# Changes to a nanobody against a YdhG-like protein

The target was a YdhG-like domain-containing protein from Gammaproteobacteria: MKSEIEAKFATYPAEAQRQLEAVRRLIFLVAEENHLGNVEETLKWGEASYLVKGGTTIRMDWKAKDPNAIKVCFHCQTRLIETFREIYQDEFEYEGKRAIVIPLDATLKEDPLGHCLQMALTYHSLKHRPLLGA

The starting nanobody, numbered sequentially along its chain, was: QLQLVESGGGLVQAGGSLRLSCTASGSADEMGWFRQGPGKEREFVAVIVVETGRTYYVDSVKGRFTISRDNAKNTLYLQMNSLKSEDTAVYYCAAIRMEDDITVYWGKGTRVTVSS

Predicted starting complex, target first:
């Protein structure tokens, strides 16, 4: 059964739909492989949003004003984009402190991107534990 | 401050193998290997999530390199097989702590030279 968000992606150009669906699949795979529990998938201000308990929200979309790329967005207060710049440098294209920019024609770097997604989905879990690193 | 000490670099012929080690002075949430070849920017090689053991690799090393960790010795390893000249680089150990702010710690690096 297609989600509300997959139905929305189907209204976009085919290449945008494919990239968004590929990133969506990777989000769910990462959550499963790391046993993070249920992924809450919702629309937030018209954009697909993904959250698990212990993480921070991942948002993504395609916009007609920037038709050749999708953007995967993270809350700027998390310092996630800054961290990704430090460890991945030019492996990704970035927008400020808010997004990884993925061209529609790019082959996804699944492990580097999956690692970025994993960091977002686990962002708060260690902060709330009584013993860090237990 | 988390300190990282790499070892195991050296000169090796193409097709050969080498194992890098990195000993950490304390705990981290993730540990990984990065490398910087001559005239290039530092690039990602592999990372392991300490709690789960989940690994991520750059495509160019998949099937040839294996990242692993010995929790008792607080030591990270990179087993490098089927080495190629393009693997020549300074290899850096990195550790990531995801506390209030994410912090990345870097080792000083160990040089690997792959000769033809």
């Amino acid at each position: 059964m297609k989600s509300e968000i997959e139905a929305k992606f189907a209204t976009y150009p085919a290449e945008a739909q494919r990239q968004l669906e590929a990133v969506r699949r990777l989000i769910f795979l990462v959550a499963e492989e790391n046993h993070l529990g249920n992924v809450e998938e919702t629309l937030k201000w018209g954009e697909a949003s993904y959250l698990v308990k212990g993480g921070t929200t991942i948002r993504m979309d395609w916009k007609a004003k920037d038709p050749n790329a999708i953007k995967v967005c993270f809350h700027c207060q998390t310092r996630l984009i800054e961290t990704f710049r430090e460890i991945y440098q030019d492996e990704f294209e970035y927008e400020g402190k808010r997004a990884i920019v993925i061209p529609l024609d790019a082959t996804l770097k699944e492990d580097p991107l999956g690692h970025c997604l994993q960091m977002a989905l686990t962002y708060h879990s260690l902060k709330h534990r009584p013993l860090l690193g237990a | 401050q988390l300190q990282l000490v790499e070892s195991g670099g050296g000169l090796v012929q193409a097709g050969g193998s080498l194992r890098l080690s990195c000993t950490a002075s304390g705990s981290a949430d993730e540990m990984g290997w990065f490398r910087q070849g001559p005239g290039k920017e530092r690039e990602f090689v592999a990372v392991i999530v300490v709690e789960t053991g989940r690994t991520y690799y750059v495509d160019s090393v998949k099937g040839r390199f294996t990242i692993s960790r010995d929790n008792a010795k607080n030591t990270l390893y990179l087993q490098m097989n089927s080495l190629k000249s393009e693997d020549t680089a300074v290899y850096y150990c990195a550790a990531i702590r995801m506390e209030d702010d994410i912090t990345v710690y870097w080792g000083k690096g160990t040089r690997v030279t792959v000769s033809s």

All structures and binding outcomes here were computed, and none was checked by experiment.

Variant 1. V47E put a negative charge in place of binder Val47, which rested against His115 in a target helix. Compared with the starting design, the first incumbent, its predicted binding was far worse. No reliable pose emerged, perhaps because glutamate is costly to strip of water in a close contact. Val47 stayed.

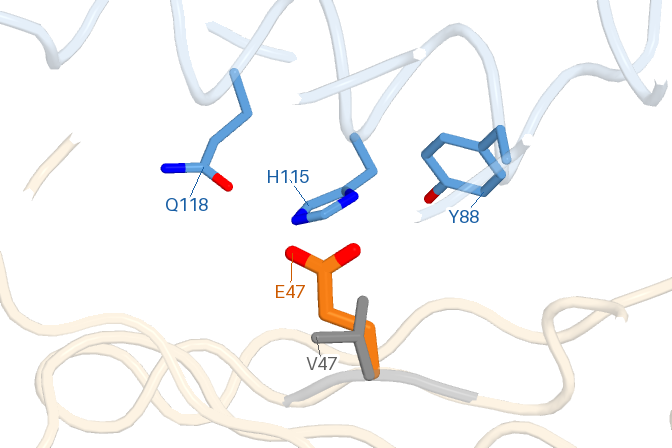
V47E is overlaid on the incumbent's pose, with the old side chain gray, the new one orange and target Tyr88, His115 and Gln118 blue. Here and below, any dashes link polar atoms that lie close in one sampled model; the description keeps to bonds found in a majority of the models.

Variant 2. V104T swapped a methyl for a hydroxyl on binder Val104, which lay against Glu86 and Ile87 in another target helix. The result was a large loss in predicted affinity. The nanobody could not be placed with confidence. Since threonine nearly matches valine in shape, polarity beside Ile87 was the likely problem, and Val104 was kept.

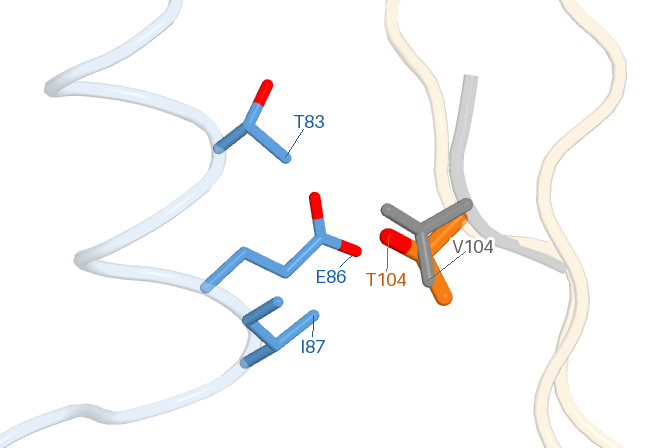
V104T is overlaid on the incumbent's pose beside target Thr83, Glu86 and Ile87.

Variant 3. R54V replaced binder Arg54, which touched target Glu33 and formed a salt bridge with it. Predicted affinity improved, and this variant became the incumbent. Val54 sat against target Glu33 and Asn34, while binder Val49 gained a contact with target Gln118. A compact side chain may have allowed a closer fit that was worth more than the flexible arginine's charge pair.

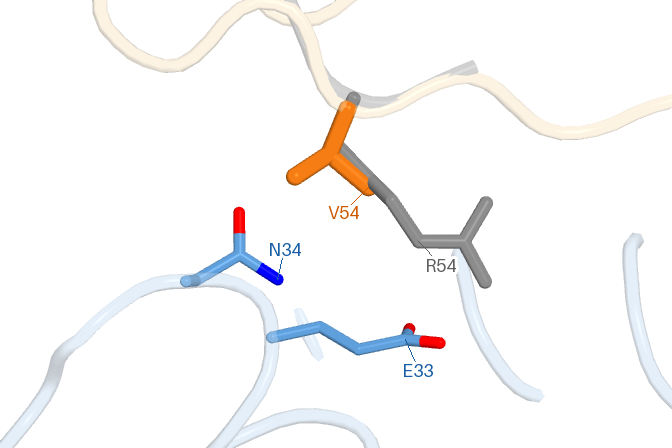
R54V is shown with target Glu33 and Asn34.

Variant 4. Y56Q and I96S were made together. Binder Tyr56 hydrogen-bonded to target Asn34 and covered Asp111, Gly114, His115 and Gln118, while binder Ile96 touched target Met119. Next to the incumbent, the variant was predicted to bind far worse, and it was dropped. It had no dependable pose. Both changes removed nonpolar surface, so either or both could have been responsible.

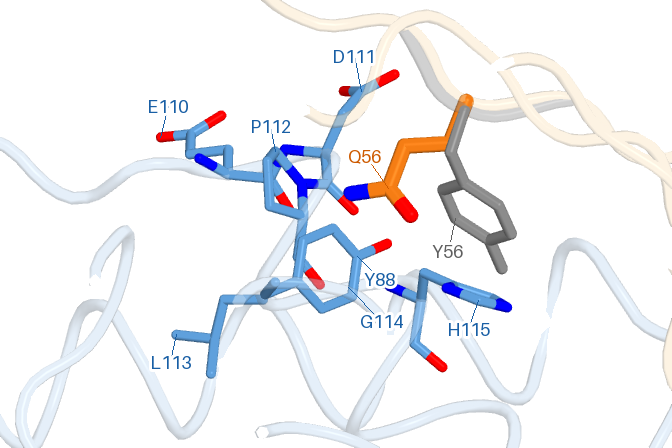
Y56Q is overlaid on the incumbent's pose near target Tyr88 and Glu110 through His115.

Variant 5. V47N put a neutral amide where binder Val47 met target His115. With asparagine in the sequence, affinity was expected to be much lower, so valine remained. No trustworthy complex was obtained. Because asparagine is uncharged, polarity or shape seemed a better explanation at this position than charge alone.

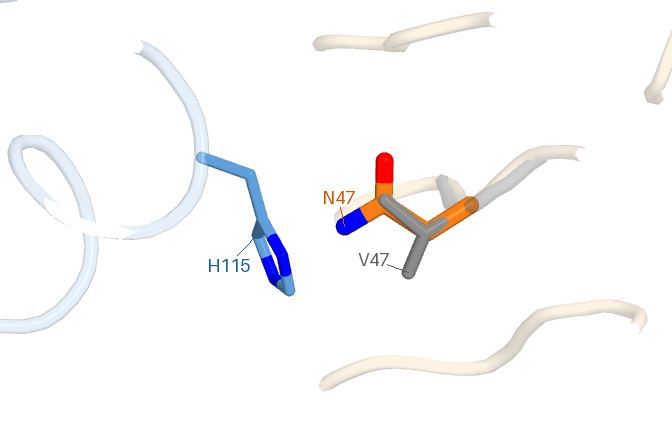
V47N is overlaid on the incumbent's pose beside target His115.

Variant 6. E99Y and V104Y replaced binder Glu99, which only grazed target Lys127, and binder Val104, which contacted target Glu86 and Ile87. After these changes, computed affinity was far lower, and neither was kept. The binding pose was uncertain. A large ring might have crowded the helix facing position 104, although its effect could not be separated from that of E99Y.

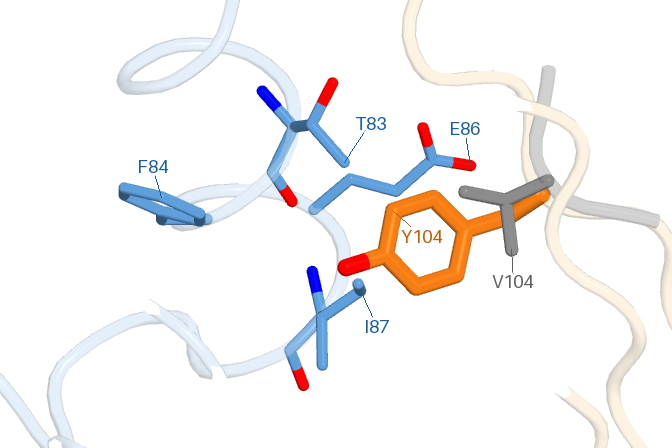
V104Y is overlaid on the incumbent's pose near target Thr83, Phe84, Glu86 and Ile87.

Variant 7. I102E introduced an acid at binder Ile102, which nestled among target Leu80, Thr83, Met119 and Tyr123. Set against the incumbent, its modelled binding was judged far worse. No convincing pose was found, probably because this largely hydrophobic patch offered little to compensate for burying a charge. Ile102 stayed.

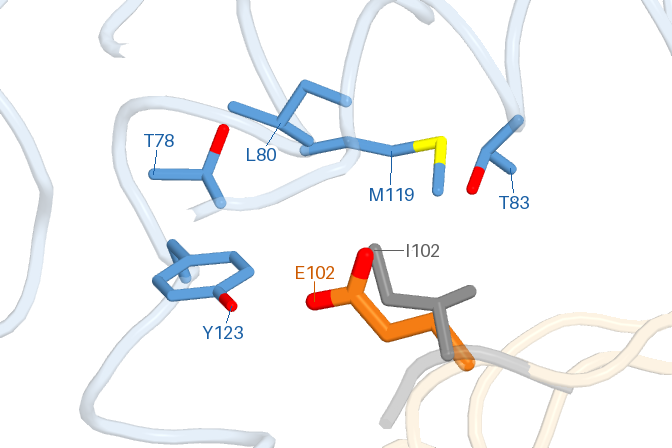
I102E is overlaid on the incumbent's pose among target Thr78, Leu80, Thr83, Met119 and Tyr123.

Variant 8. Y56H shrank the ring of binder Tyr56, which bridged target Asn34 and the helix carrying His115. This brought a large drop in predicted affinity and was rejected. His56 still touched target Asp111, Gly114 and His115, but lacked the Gln118 contact and the Asn34 hydrogen bond. Binder Thr52 lost its own bond to Asn34 as well. Tyrosine's reach apparently helped hold this part of the interface together.

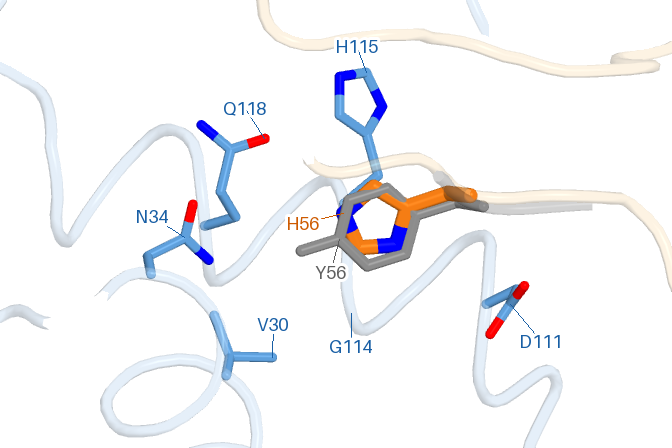
Y56H is shown with target Val30, Asn34, Asp111, Gly114, His115 and Gln118.

Variant 9. D101Q and I102Y altered binder Asp101, which leaned on target Arg79, and binder Ile102 in its hydrophobic patch. Predicted affinity was roughly retained, and the incumbent stood. Gln101 made a backbone hydrogen bond with Arg79. Tyr102 kept target Met119 and Tyr123 but gave up Leu80 and Thr83, and binder Met98 lost contact with Met119. Gains and losses may have cancelled, though neither change was tested alone.

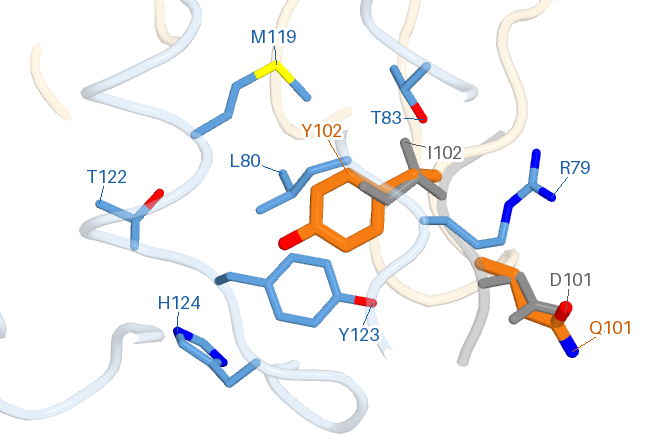
I102Y and D101Q are shown with target Arg79, Leu80, Thr83, Met119 and Tyr123.

Variant 10. V47T added polarity with little change of shape where binder Val47 contacted target His115. Relative to the incumbent, the variant was modelled as binding far worse and was set aside. Thr47 still touched His115, so the contacts did not explain the loss. Together with glutamate and asparagine, it suggested that this site needed a nonpolar side chain.

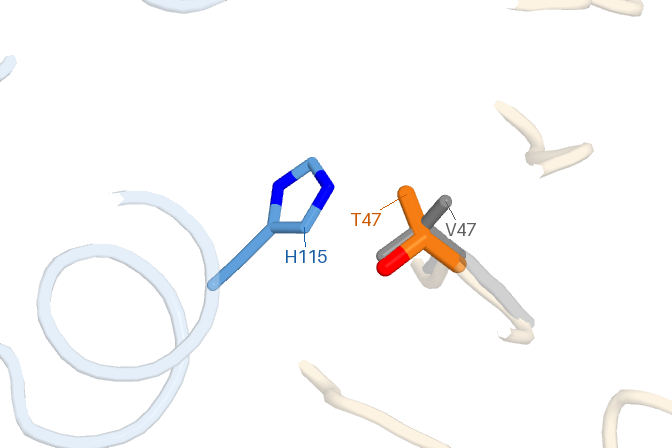
V47T is shown with target His115.

Variant 11. E30Y and E99D replaced binder Glu30, which hydrogen-bonded to target His115 and Gln118, and binder Glu99, which brushed target Lys127. With both in place, expected affinity was higher, and the pair entered the incumbent. Tyr30 spread across target His115, Gln118, Met119 and Leu126 and hydrogen-bonded to Thr122. Asp99 made no lasting contact, and binder Tyr56 lost its bond to target Asn34. Broader packing or removal of charge at position 30 may have helped, but E99D could also have contributed.

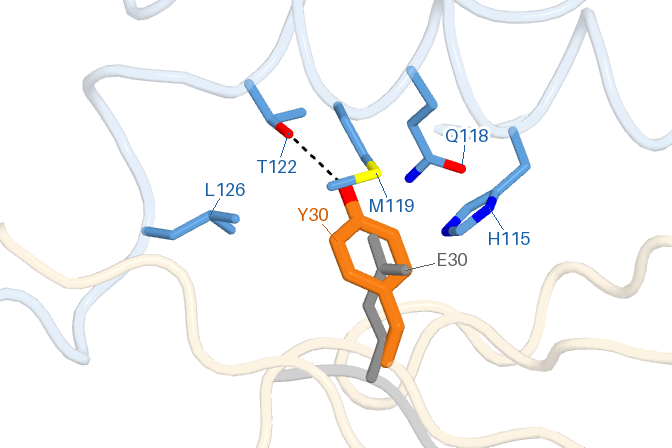
E30Y is shown with target His115, Gln118, Met119, Thr122 and Leu126.

Variant 12. Y30N put a small amide in place of binder Tyr30, whose target contacts stretched from His115 to Leu126. After this change, predicted affinity was higher, making the variant the incumbent. Asn30 simply hydrogen-bonded to His115, while binder Arg97 came near the similarly charged target Arg129. These contacts did not readily explain the gain. Possibly a short, neutral side chain fitted with less strain than the ring.

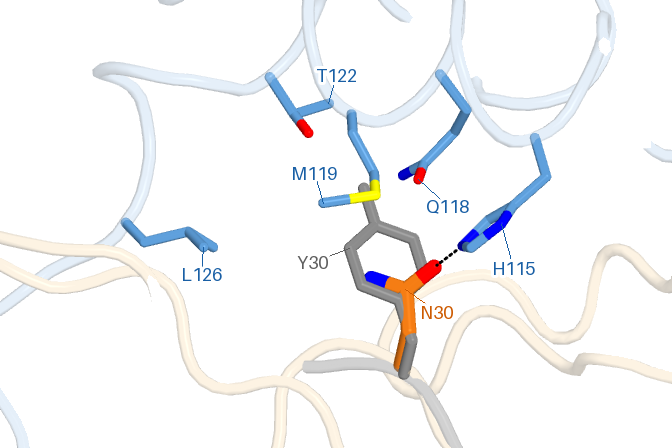
Y30N is shown with target His115, Gln118, Met119, Thr122 and Leu126.

Variant 13. D29Y replaced binder Asp29, which touched target Leu126 and formed a salt bridge with Arg129 in a target loop. Weighed against the incumbent, its computed binding was far worse. The pose shifted, leaving Tyr29 without a stable partner and separating binder Glu43 from the like-charged target Glu91. Losing the salt bridge or adding bulk probably unseated the nanobody, and Asp29 was retained.

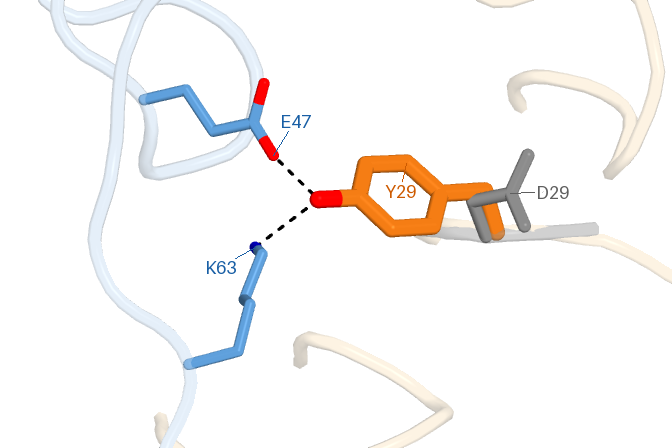
D29Y is shown near target Glu47 and Lys63, with the old binder overlaid on the new pose.

Variant 14. I96H and M98V altered binder Ile96, which met target Met119, and binder Met98, which lay across target Met119, Tyr123 and Leu126. The outcome was a large loss in modelled affinity, and both were discarded. His96 scarcely reached Met119, and Val98 touched Leu126 and target Lys127. Binder Ile102 also lost Met119. Poorer packing there seemingly outweighed both a new salt bridge from binder Asp101 to Lys127 and the separation of binder Arg97 from target Arg129. Neither change could be blamed individually.

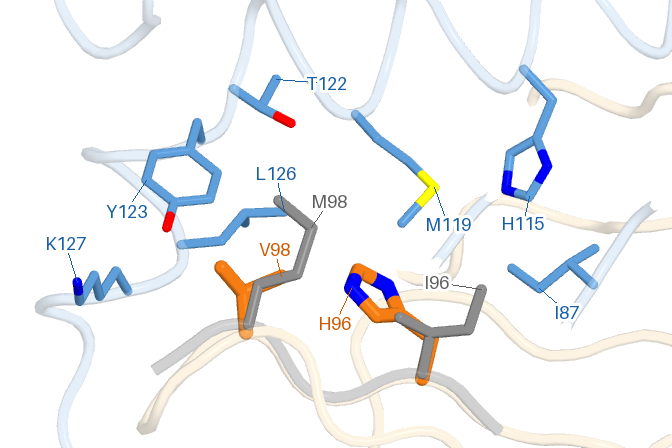
M98V and I96H are shown with target Ile87, His115, Met119, Thr122, Tyr123, Leu126 and Lys127.

Variant 15. R97I removed the positive charge of binder Arg97, which sat near target Arg129. Expected affinity stayed about level, so the incumbent was kept. Ile97 found no consistent contact, suggesting that the repulsion had cost little, perhaps because water screened it.

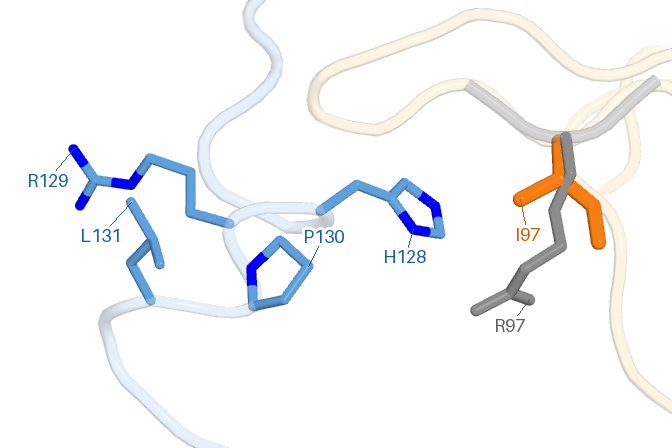
R97I is shown with target His128, Arg129, Pro130 and Leu131.

The best design was variant 12, which differed from the start by E30N, R54V and E99D and was predicted to bind far better: QLQLVESGGGLVQAGGSLRLSCTASGSADNMGWFRQGPGKEREFVAVIVVETGVTYYVDSVKGRFTISRDNAKNTLYLQMNSLKSEDTAVYYCAAIRMDDDITVYWGKGTRVTVSS

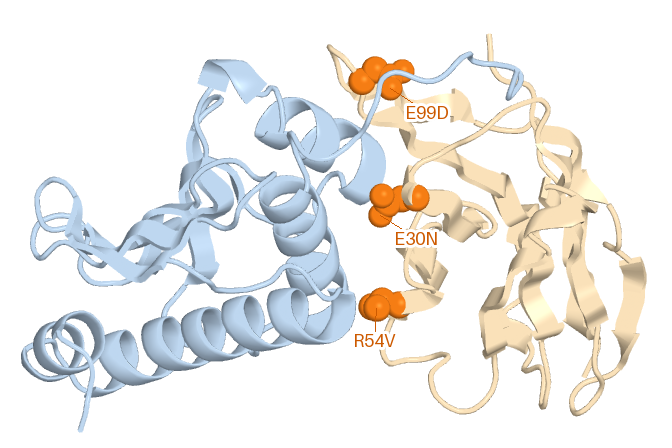
The final complex is shown with the target pale blue, the binder pale orange and side chains that differ from the start as orange spheres.

The predictions favored nonpolar binder side chains against the target's helices: Val47 on His115, Val104 on Glu86 and Ile87, and Ile96, Met98 and Ile102 around Met119. They also favored the long ring of binder Tyr56, a compact Val54 beside target Glu33, a small, neutral Asn30 bonded to target His115, and an acidic Asp29 facing target Arg129. Binder Phe34, Phe44 and Trp106 supplied further aromatic contacts but were never varied, while positions 97 and 99 offered little direct contact.

On the binder, the predictions argued against polarity at 47 or 104, even a single hydroxyl, and against an acid at 102, a smaller ring at 56 or tyrosine at 29. Paired changes that took away Ile96 also fared badly. Matching each site's size and polarity appeared to matter more than adding contacts.